Mutations in an antibody Fv designed against AlpA

The target is the putative DNA-binding transcriptional regulator AlpA from Micromonosporaceae.

Target sequence: MAVKSGALLGAHEIRIRLGNVSRQRAYQLTSRDGFPKPVADLAQGQVWLAADVDAWLAVHRPAVPG

Starting Fv, with heavy (H:) and light (L:) chains each numbered sequentially: VH: QVQLQQSGPRLVRPSQTLSLTCAISGDSVSNSEIDWSWIRQSPSRGLEWLGRTFFYKFWLNDYAVSVKSRITVNPDTSRNQFTLQLNSVTPEDTALYYCAREKASDSNEKSWYFDYWGQGTLVTVSS VL: QSALTQPASVSGSPGQSITISCTGTSSDVGRGFGFNWYQQHPDKAPKVLLYENSKRASGVSSRFSGSKSGNTASLTISGLQAEDQADYHCSSLDSKFLWVFGGGTKLTVL

Co-folded model of the target and the binder:
């Protein structure tokens, strides 16, 4: 069962997950092409899976300098 | 306070790469709260945003769809500058090119704008 | 890509009020990131005039005001003065956080 395989991130939680970024930076990052699609789009805002956001962060880490 | 000083050649031949540099004083190109953009202007198209680079844990880029296949915007932290490269230029790329600093407003709303602009570089693409 | 739609030119007499419109598609205006207005005098770089639809940048006269209704922004200049003769550009962020500019409006003060 995948129910607890990922925490859900709302507007406040996404900012914390992205490293305590400003609200404006979070809006920018979550709006860009290639950012994970939300799993829900509620009247109060979008909701993401933490696992999807963590995967996005991992893919975008710089390679170890040669 | 913040100043953006542009440099680069004014004449580029078709099929070559247009390269411009924007040197920053009064801020850091790696300022994590700022995005750095290139914008061009021509009589036929008006102002046209081309792309940005910014630092958030790592460097990210966004490019306008119209130029995405040909554009690169790169930071240079050692010289505190950022560059525009536009490949395979044609006469339609003739324009006045600006670099600009993109920041969020101080309010709690979703608002951004360009508060400082370079002086502009007129680039002519011609044989 | 698309551009925001502005009238090519507008004119007015000193002391009058004029309004410049700026209209985009739903894609152009994104998730309500607001409209900006830039003033550009000849041979100068653009300068931000209004941001967030209606907020004046530092040092901008209260004669400049802005509003938004749906996908249309409006810049109103009251008490028109000779130095207001310039090009005016609107902009917005689309749904992917990419900038879209209008084609520009040349204001002539007669």
């Amino acid at each position: 069962m995948a129910v607890k395989s990922g925490a859900l991130l709302g507007a406040h939680e996404i900012r914390i997950r992205l490293g305590n970024v400003s609200r404006q930076r979070a809006y920018q990052l979550t709006s860009r092409d290639g950012f994970p699609k939300p799993v829900a789009d509620l009247a109060q805002g979008q909701v993401w899976l933490a696992a999807d956001v963590d995967a996005w962060l991992a893919v975008h880490r710089p390679a170890v300098p040669g | 306070q913040v100043q953006l000083q542009q440099s680069g050649p004014r004449l580029v031949r078709p099929s070559q790469t247009l390269s411009l540099t924007c040197a920053i004083s009064g801020d850091s190109v790696s300022n994590s709260e700022i995005d750095w953009s290139w914008i061009r202007q021509s009589p036929s198209r008006g102002l046209e945003w081309l792309g940005r680079t910014f630092f958030y844990k790592f460097w990210l880029n966004d490019y306008a769809v119209s130029v995405k296949s040909r554009i690169t915007v790169n930071p240079d932290t050692s010289r505190n500058q950022f560059t525009l490269q536009l490949n395979s230029v044609t006469p339609e790329d003739t324009a006045l090119y600006y670099c600009a600093r993109e920041k969020a407003s101080d309010s709690n709303e979703k608002s951004w704008y360009f508060d400082y602009w370079g002086q502009g570089t007129l680039v002519t693409v011609s044989s | 890509q698309s551009a925001l739609t502005q009238p090519a030119s507008v004119s007015g007499s000193p002391g009058q009020s004029i309004t410049i419109s700026c209209t985009g598609t739903s894609s152009d205006v994104g998730r309500g990131f607001g409209f900006n207005w830039y003033q550009q005098h000849p041979d100068k770089a653009p300068k931000v005039l209004l941001y967030e639809n209606s907020k004046r940048a530092s040092g901008v006269s209260s004669r400049f005001s802005g509003s938004k209704s749906g996908n249309t922004a409006s810049l109103t200049i009251s008490g028109l003065q000779a130095e207001d003769q310039a090009d005016y550009h609107c902009s917005s962020l689309d749904s992917k956080f990419l900038w879209v500019f209008g084609g520009g409006t040349k204001l002539t003060v007669l």

All structures and binding effects described here come from computation, not measurement.

1. H:Phe54Gln replaces a CDR-H2 ring that lies against target Arg25, Gln28, Leu29 and Arg32. In this mutant, predicted binding is weaker than in the parent sequence, which is kept. Glutamine hydrogen-bonds to Arg25 but gives up the packing, suggesting that a polar contact cannot replace the ring's broad surface.

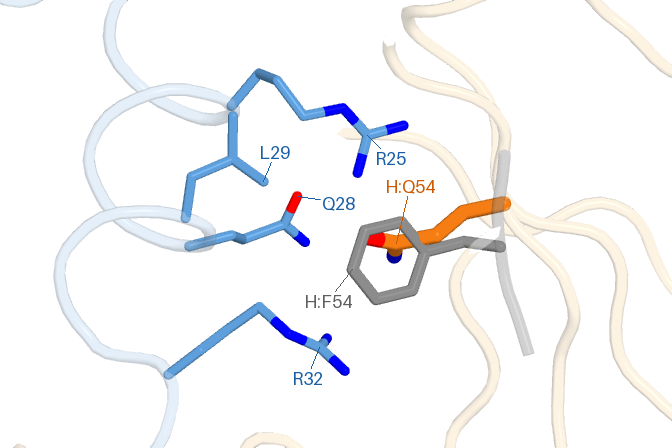
H:Phe54Gln, with the old side chain gray, the new one orange, and target Arg25, Gln28, Leu29 and Arg32 blue. The close-ups each come from a single predicted structure, whose polar contacts are dashed; the description keeps to bonds found in a majority of the models.

2. H:Asn61Trp in CDR-H2 comes with L:Phe33Thr in CDR-L1. The asparagine has a backbone hydrogen bond to target Arg32, and the phenylalanine grazes target Ser31. Against the parent sequence, the pair is predicted to make a poorer binder and is dropped. Tryptophan keeps the backbone bond and threonine just reaches target Tyr27, so the contacts do not explain the decline.

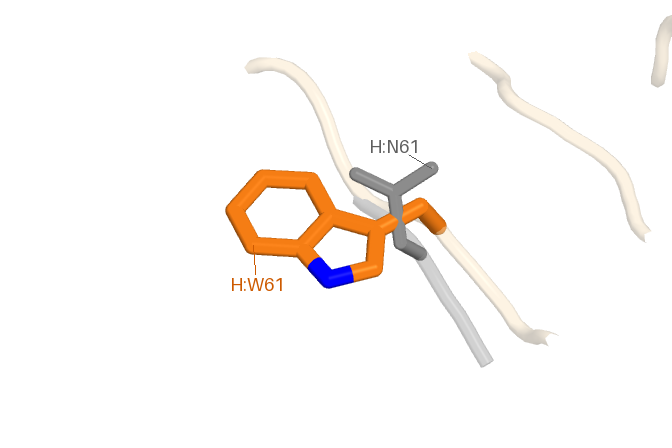
H:Asn61Trp, with no target residue near enough to draw.

3. L:Phe33His changes only the ring that grazes target Ser31. It is expected to strengthen the complex and joins the parent sequence. Histidine both packs against target Tyr27 and hydrogen-bonds to it, while H:Trp112 and L:Phe97 gain packing nearby. A polar ring probably suits tyrosine, which is itself both aromatic and polar.

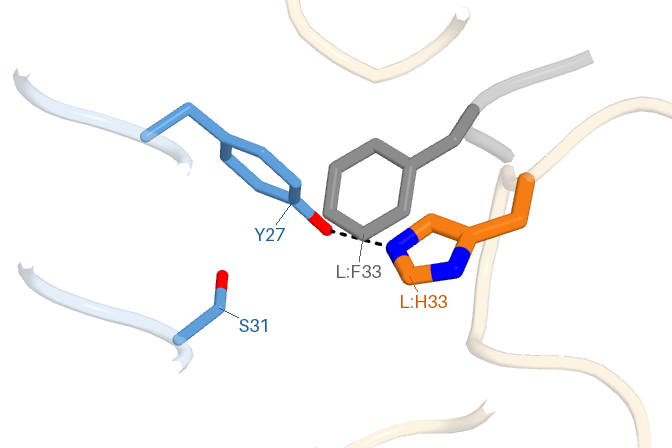
L:Phe33His with target Tyr27 and Ser31.

4. H:Lys57Arg alters a CDR-H2 residue in faint contact with target Leu18 and Gly19. The computed comparison with the parent sequence comes out better, and arginine is carried forward. It only brushes target Leu57 and Pro62, leaving no clear structural reason for the gain.

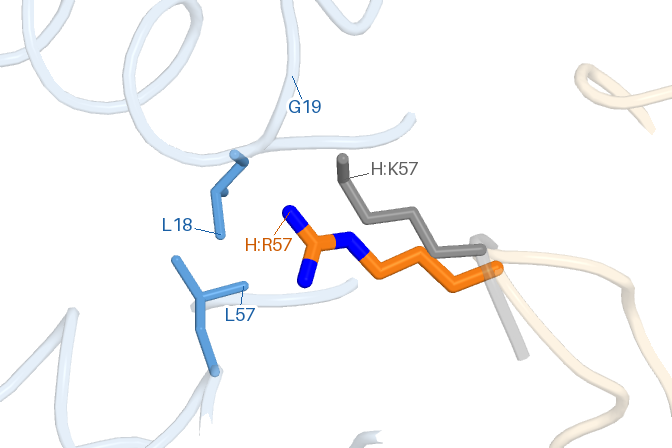
H:Lys57Arg with target Leu18, Gly19 and Leu57.

5. H:Ser32Gln in CDR-H1 accompanies H:Glu109Arg in CDR-H3. The serine has a backbone hydrogen bond to target Arg25; the glutamate lies against target Arg23, Gln24 and Tyr27 and forms a salt bridge with Arg23. Compared with the parent sequence, the pair is predicted to reduce affinity greatly and is discarded. The backbone bond survives, but H:Arg109 puts positive charge against Arg23. Repulsion is a plausible cause, though neither mutation is tested alone.

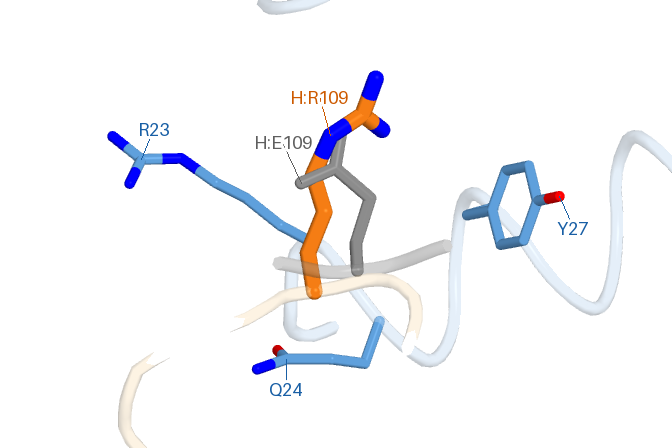
H:Glu109Arg with target Arg23, Gln24 and Tyr27.

6. H:Asp35Ala is paired with H:Leu60Tyr. The CDR-H1 aspartate makes a salt bridge with target Arg25 and a hydrogen bond to Gln28, while the CDR-H2 leucine skims target Leu29, Arg32 and His60. In this mutant, modelled binding is far weaker, and the parent sequence stands. Tyrosine packs against Arg32, but alanine loses both polar interactions and H:Phe54 loses some packing. The missing carboxylate is a likely cause, although tyrosine may contribute.

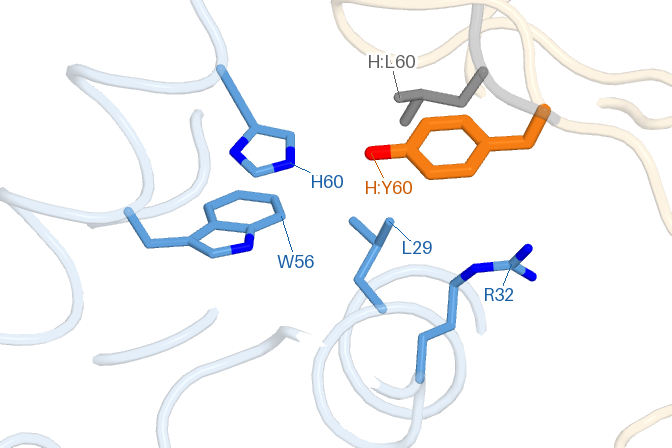
H:Leu60Tyr with target Leu29, Arg32, Trp56 and His60.

7. H:Phe54Trp enlarges the ring resting on target Arg25, Gln28, Leu29 and Arg32. It is predicted to leave the Fv a poorer binder than the parent sequence and is not kept. Tryptophan touches the same residues, but H:Asn61 and H:Asp62 lose contacts with Arg32, perhaps because the extra bulk shifts its neighbours.

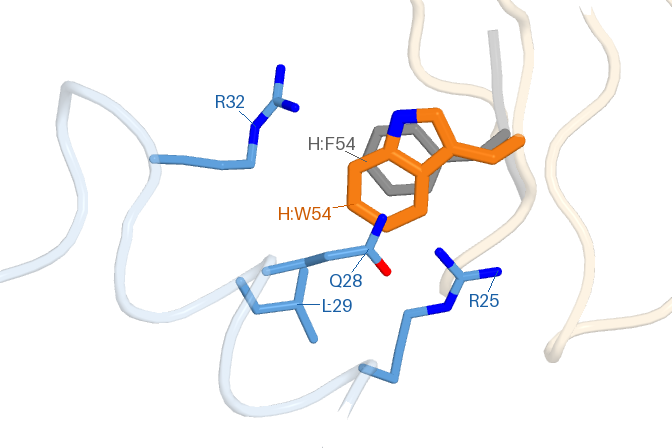
H:Phe54Trp with target Arg25, Gln28, Leu29 and Arg32.

8. H:Glu109Ser replaces the glutamate that pairs with target Arg23 and touches Gln24 and Tyr27. It is expected to weaken the complex sharply and is set aside. Serine makes a backbone hydrogen bond to Gln24 but retains neither the salt bridge nor the packing. A small, flexible residue may hold this loop poorly against the target.

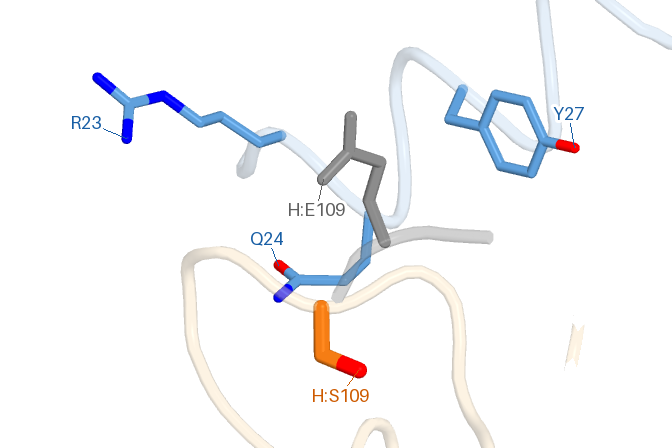
H:Glu109Ser with target Arg23, Gln24 and Tyr27.

9. H:Tyr56Gly removes a CDR-H2 side chain that sits among target Leu18, Val21, Leu29 and Trp56 and hydrogen-bonds to the Leu18 backbone. The prediction comes out far worse than for the parent sequence, so tyrosine stays. Glycine scarcely reaches Leu18 and Val21. New contacts from H:Arg57 and H:Phe58 apparently cannot make up for vacating this hydrophobic patch.

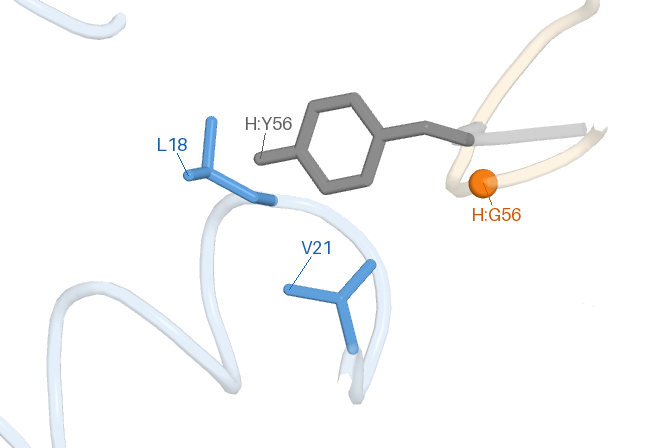
H:Tyr56Gly with target Leu18 and Val21, the parent overlaid on the mutant's pose.

10. H:Asp35Arg reverses the charge of the residue bonded to target Arg25 and Gln28. Compared with the parent sequence, it is predicted to reduce affinity greatly and is rejected. The mutant cannot be placed reliably on the target, so its contacts are unknown. Repulsion from Arg25 is a reasonable inference, and the alanine in mutant 6 is also consistent with a preference for an acid.

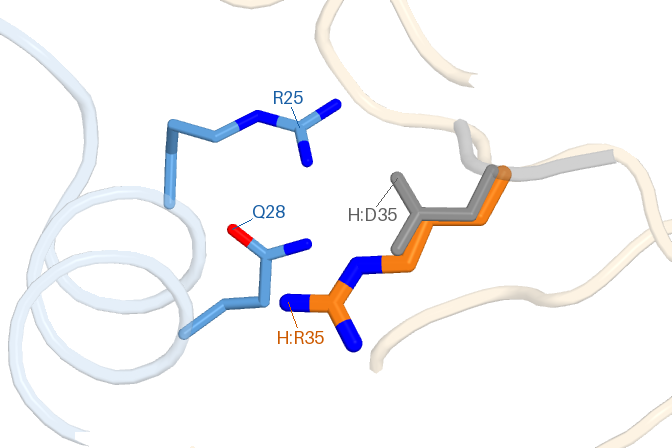
H:Asp35Arg overlaid on the parent's pose, with target Arg25 and Gln28.

11. H:Leu60Gln comes with H:Glu109Pro. The leucine lightly touches target Leu29, Arg32 and His60; the glutamate pairs with target Arg23 and contacts Gln24 and Tyr27. In this mutant, predicted binding is stronger, and both mutations enter the parent sequence. Glutamine hydrogen-bonds to Arg32 and His60, while proline loses the salt bridge but still packs against Arg23 and Gln24. H:Glu33 gains a hydrogen bond to target Gln24, and H:Arg57 gains one to the target Leu57 backbone. Glutamine may suit its polar neighbours, and proline may brace the loop as serine could not, but their contributions cannot be separated.

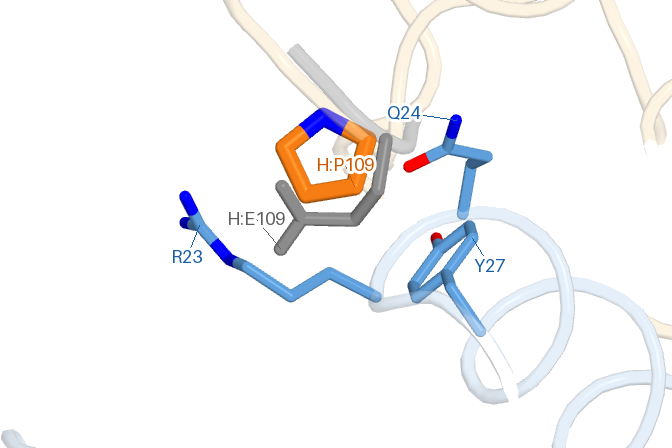
H:Glu109Pro with target Arg23, Gln24 and Tyr27.

12. H:Tyr56Asp replaces the ring that bonds to the target Leu18 backbone and now touches target Leu18, Val21, Leu29, Trp56 and His60. Against the parent sequence, it is predicted to make a much poorer binder and is dropped. Aspartate instead contacts target Arg25 and forms a salt bridge with target Arg61. Its short, charged side chain probably cannot cover the nonpolar patch.

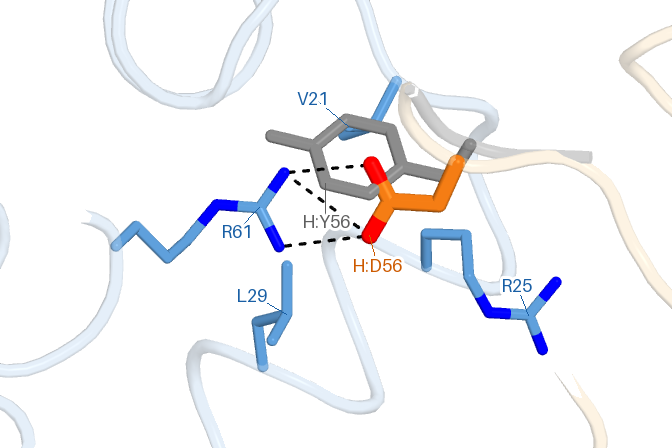
H:Tyr56Asp with target Val21, Arg25, Leu29 and Arg61, the parent overlaid on the mutant's pose.

13. H:Arg57Met changes a residue that now rests on target Leu57 and hydrogen-bonds to the backbone of target Leu57 and His60. It is expected to weaken the complex, so arginine remains. Methionine packs against target Trp56 and Leu57 without those bonds, and H:Gln60 loses its hold on His60. Hydrogen bonding seems more useful here than added nonpolar contact.

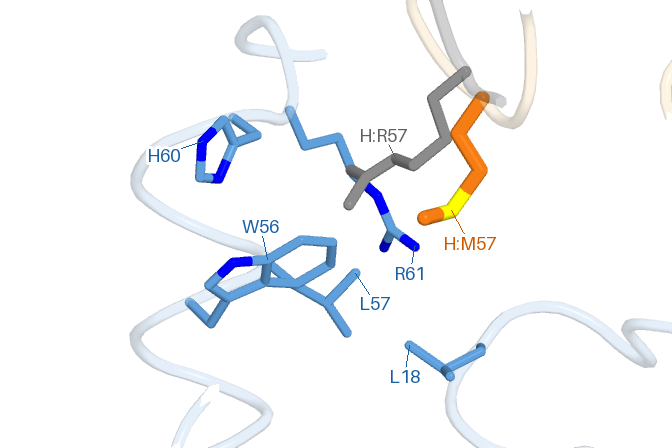
H:Arg57Met with target Leu18, Trp56, Leu57, His60 and Arg61.

14. H:Tyr56Ile substitutes a branched side chain for the ring lying among target Leu18, Val21, Leu29, Trp56 and His60. The computed result is far worse, and the parent sequence is retained. Isoleucine packs only against target Val21 and Arg25 and has no hydroxyl for the Leu18 backbone. Hydrophobicity alone appears insufficient without tyrosine's reach and polar tip.

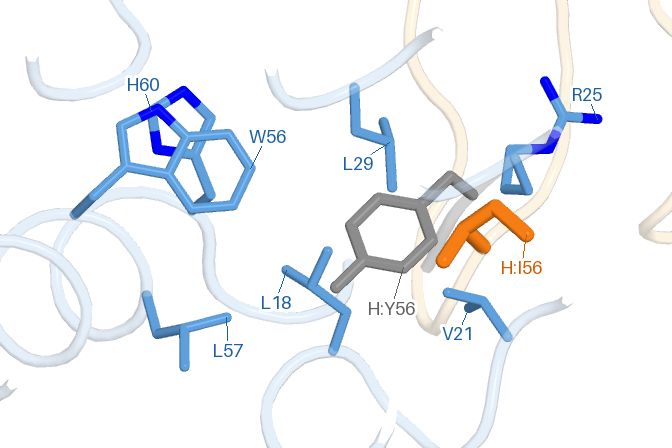
H:Tyr56Ile with target Leu18, Val21, Arg25, Leu29, Trp56, Leu57 and His60.

15. H:Lys110Ala shortens a CDR-H3 residue lying against target Tyr27. Compared with the parent sequence, it is predicted to leave affinity about the same and is not adopted. Alanine still touches Tyr27, suggesting that lysine's length and charge add little.

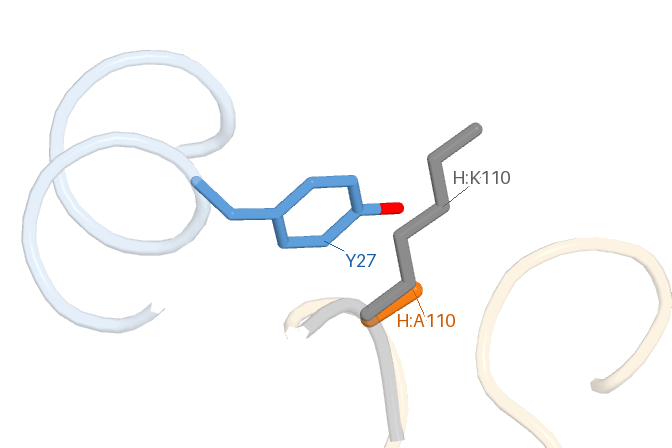
H:Lys110Ala with target Tyr27.

16. H:Phe58Tyr adds a hydroxyl to the CDR-H2 ring covering target His60, Arg61 and Pro62. In this mutant, modelled binding is about as strong as in the parent sequence, which stays unchanged. H:Gln60 loses its His60 contacts, but the ring packs as before, which probably explains the tolerance.

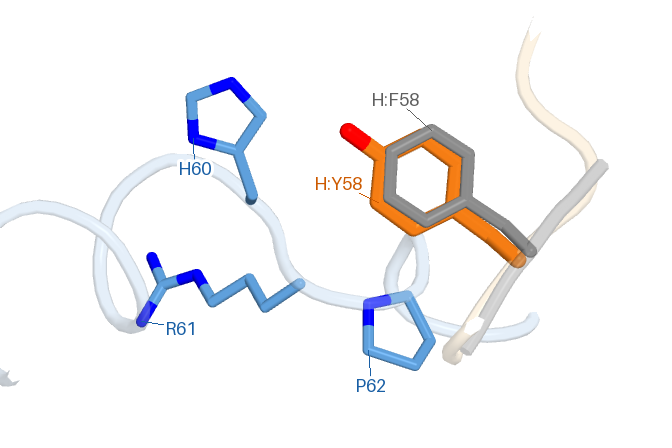
H:Phe58Tyr with target His60, Arg61 and Pro62.

17. H:Phe54Tyr is combined with H:Arg57Phe. The original ring contacts target Arg25, Gln28, Leu29 and Arg32, and the arginine bonds to the target backbone at Leu57 and His60. The pair is predicted to make a much poorer binder than the parent sequence and is discarded. H:Tyr54 hydrogen-bonds to Gln28 and Arg32 but leaves Leu29, while H:Phe57 trades the backbone bonds for packing against target Arg61. Either loss could contribute.

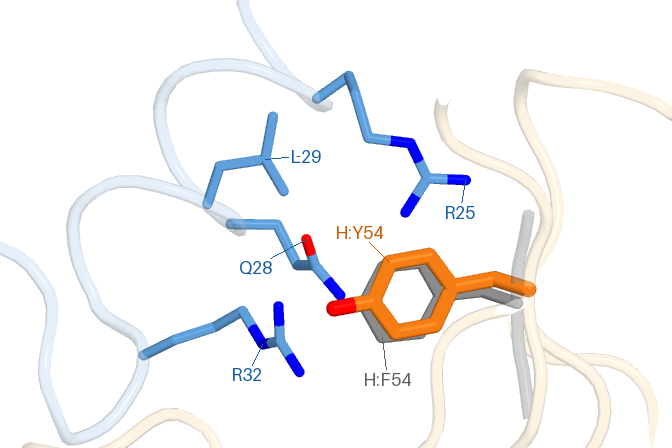
H:Phe54Tyr with target Arg25, Gln28, Leu29 and Arg32.

18. H:Glu33Asp shortens a CDR-H1 acid that hydrogen-bonds to target Ser22 and Gln24. It is expected to leave the complex about as stable, and glutamate is kept. Aspartate bonds only to Ser22, so the Gln24 bond appears dispensable.

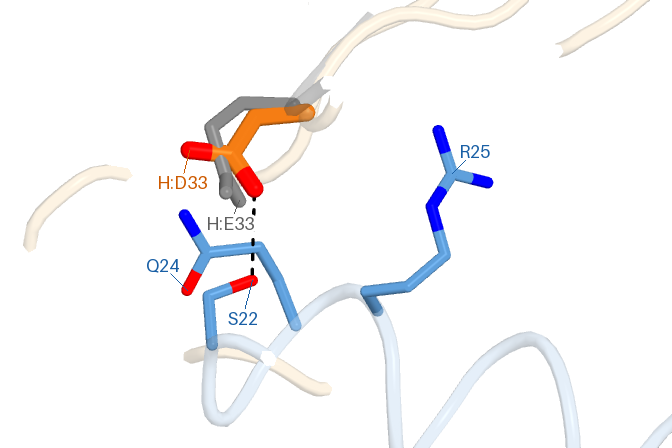
H:Glu33Asp with target Ser22, Gln24 and Arg25.

The best design is mutant 11, which carries L:Phe33His, H:Lys57Arg, H:Leu60Gln and H:Glu109Pro. It is predicted to bind far better than the starting Fv, and its interface is modelled with confidence.

Final sequence: VH: QVQLQQSGPRLVRPSQTLSLTCAISGDSVSNSEIDWSWIRQSPSRGLEWLGRTFFYRFWQNDYAVSVKSRITVNPDTSRNQFTLQLNSVTPEDTALYYCAREKASDSNPKSWYFDYWGQGTLVTVSS VL: QSALTQPASVSGSPGQSITISCTGTSSDVGRGHGFNWYQQHPDKAPKVLLYENSKRASGVSSRFSGSKSGNTASLTISGLQAEDQADYHCSSLDSKFLWVFGGGTKLTVL

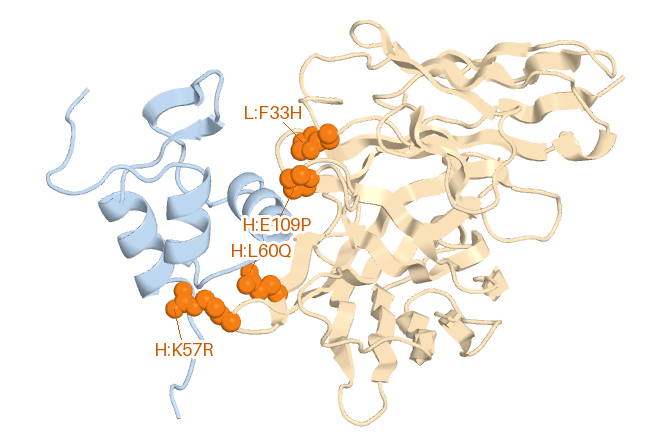
The final complex, with the target pale blue, the Fv pale orange and the mutated side chains as orange spheres.

The predictions favor an interface built on H:Tyr56 in the hydrophobic patch around target Leu18, H:Asp35 against target Arg25 and Gln28, and H:Phe54 across target Arg25, Gln28, Leu29 and Arg32. Around this core, they favor a polar ring, L:His33, beside target Tyr27 and a long hydrogen-bond donor, H:Arg57, near the backbone of target Leu57 and His60. H:Gln60 and H:Pro109 are supported only as a pair. There is some latitude at H:Lys110, H:Phe58 and H:Glu33, which tolerate alanine, tyrosine and aspartate respectively.

The predictions disfavor glycine, aspartate or isoleucine in place of H:Tyr56, loss of the acid at H:Asp35, a flexible polar or bulkier replacement for H:Phe54, and a nonpolar replacement for H:Arg57. They also argue against serine, and probably positive charge, where H:Pro109 meets target Arg23. New polar contacts look most useful when the existing packing survives.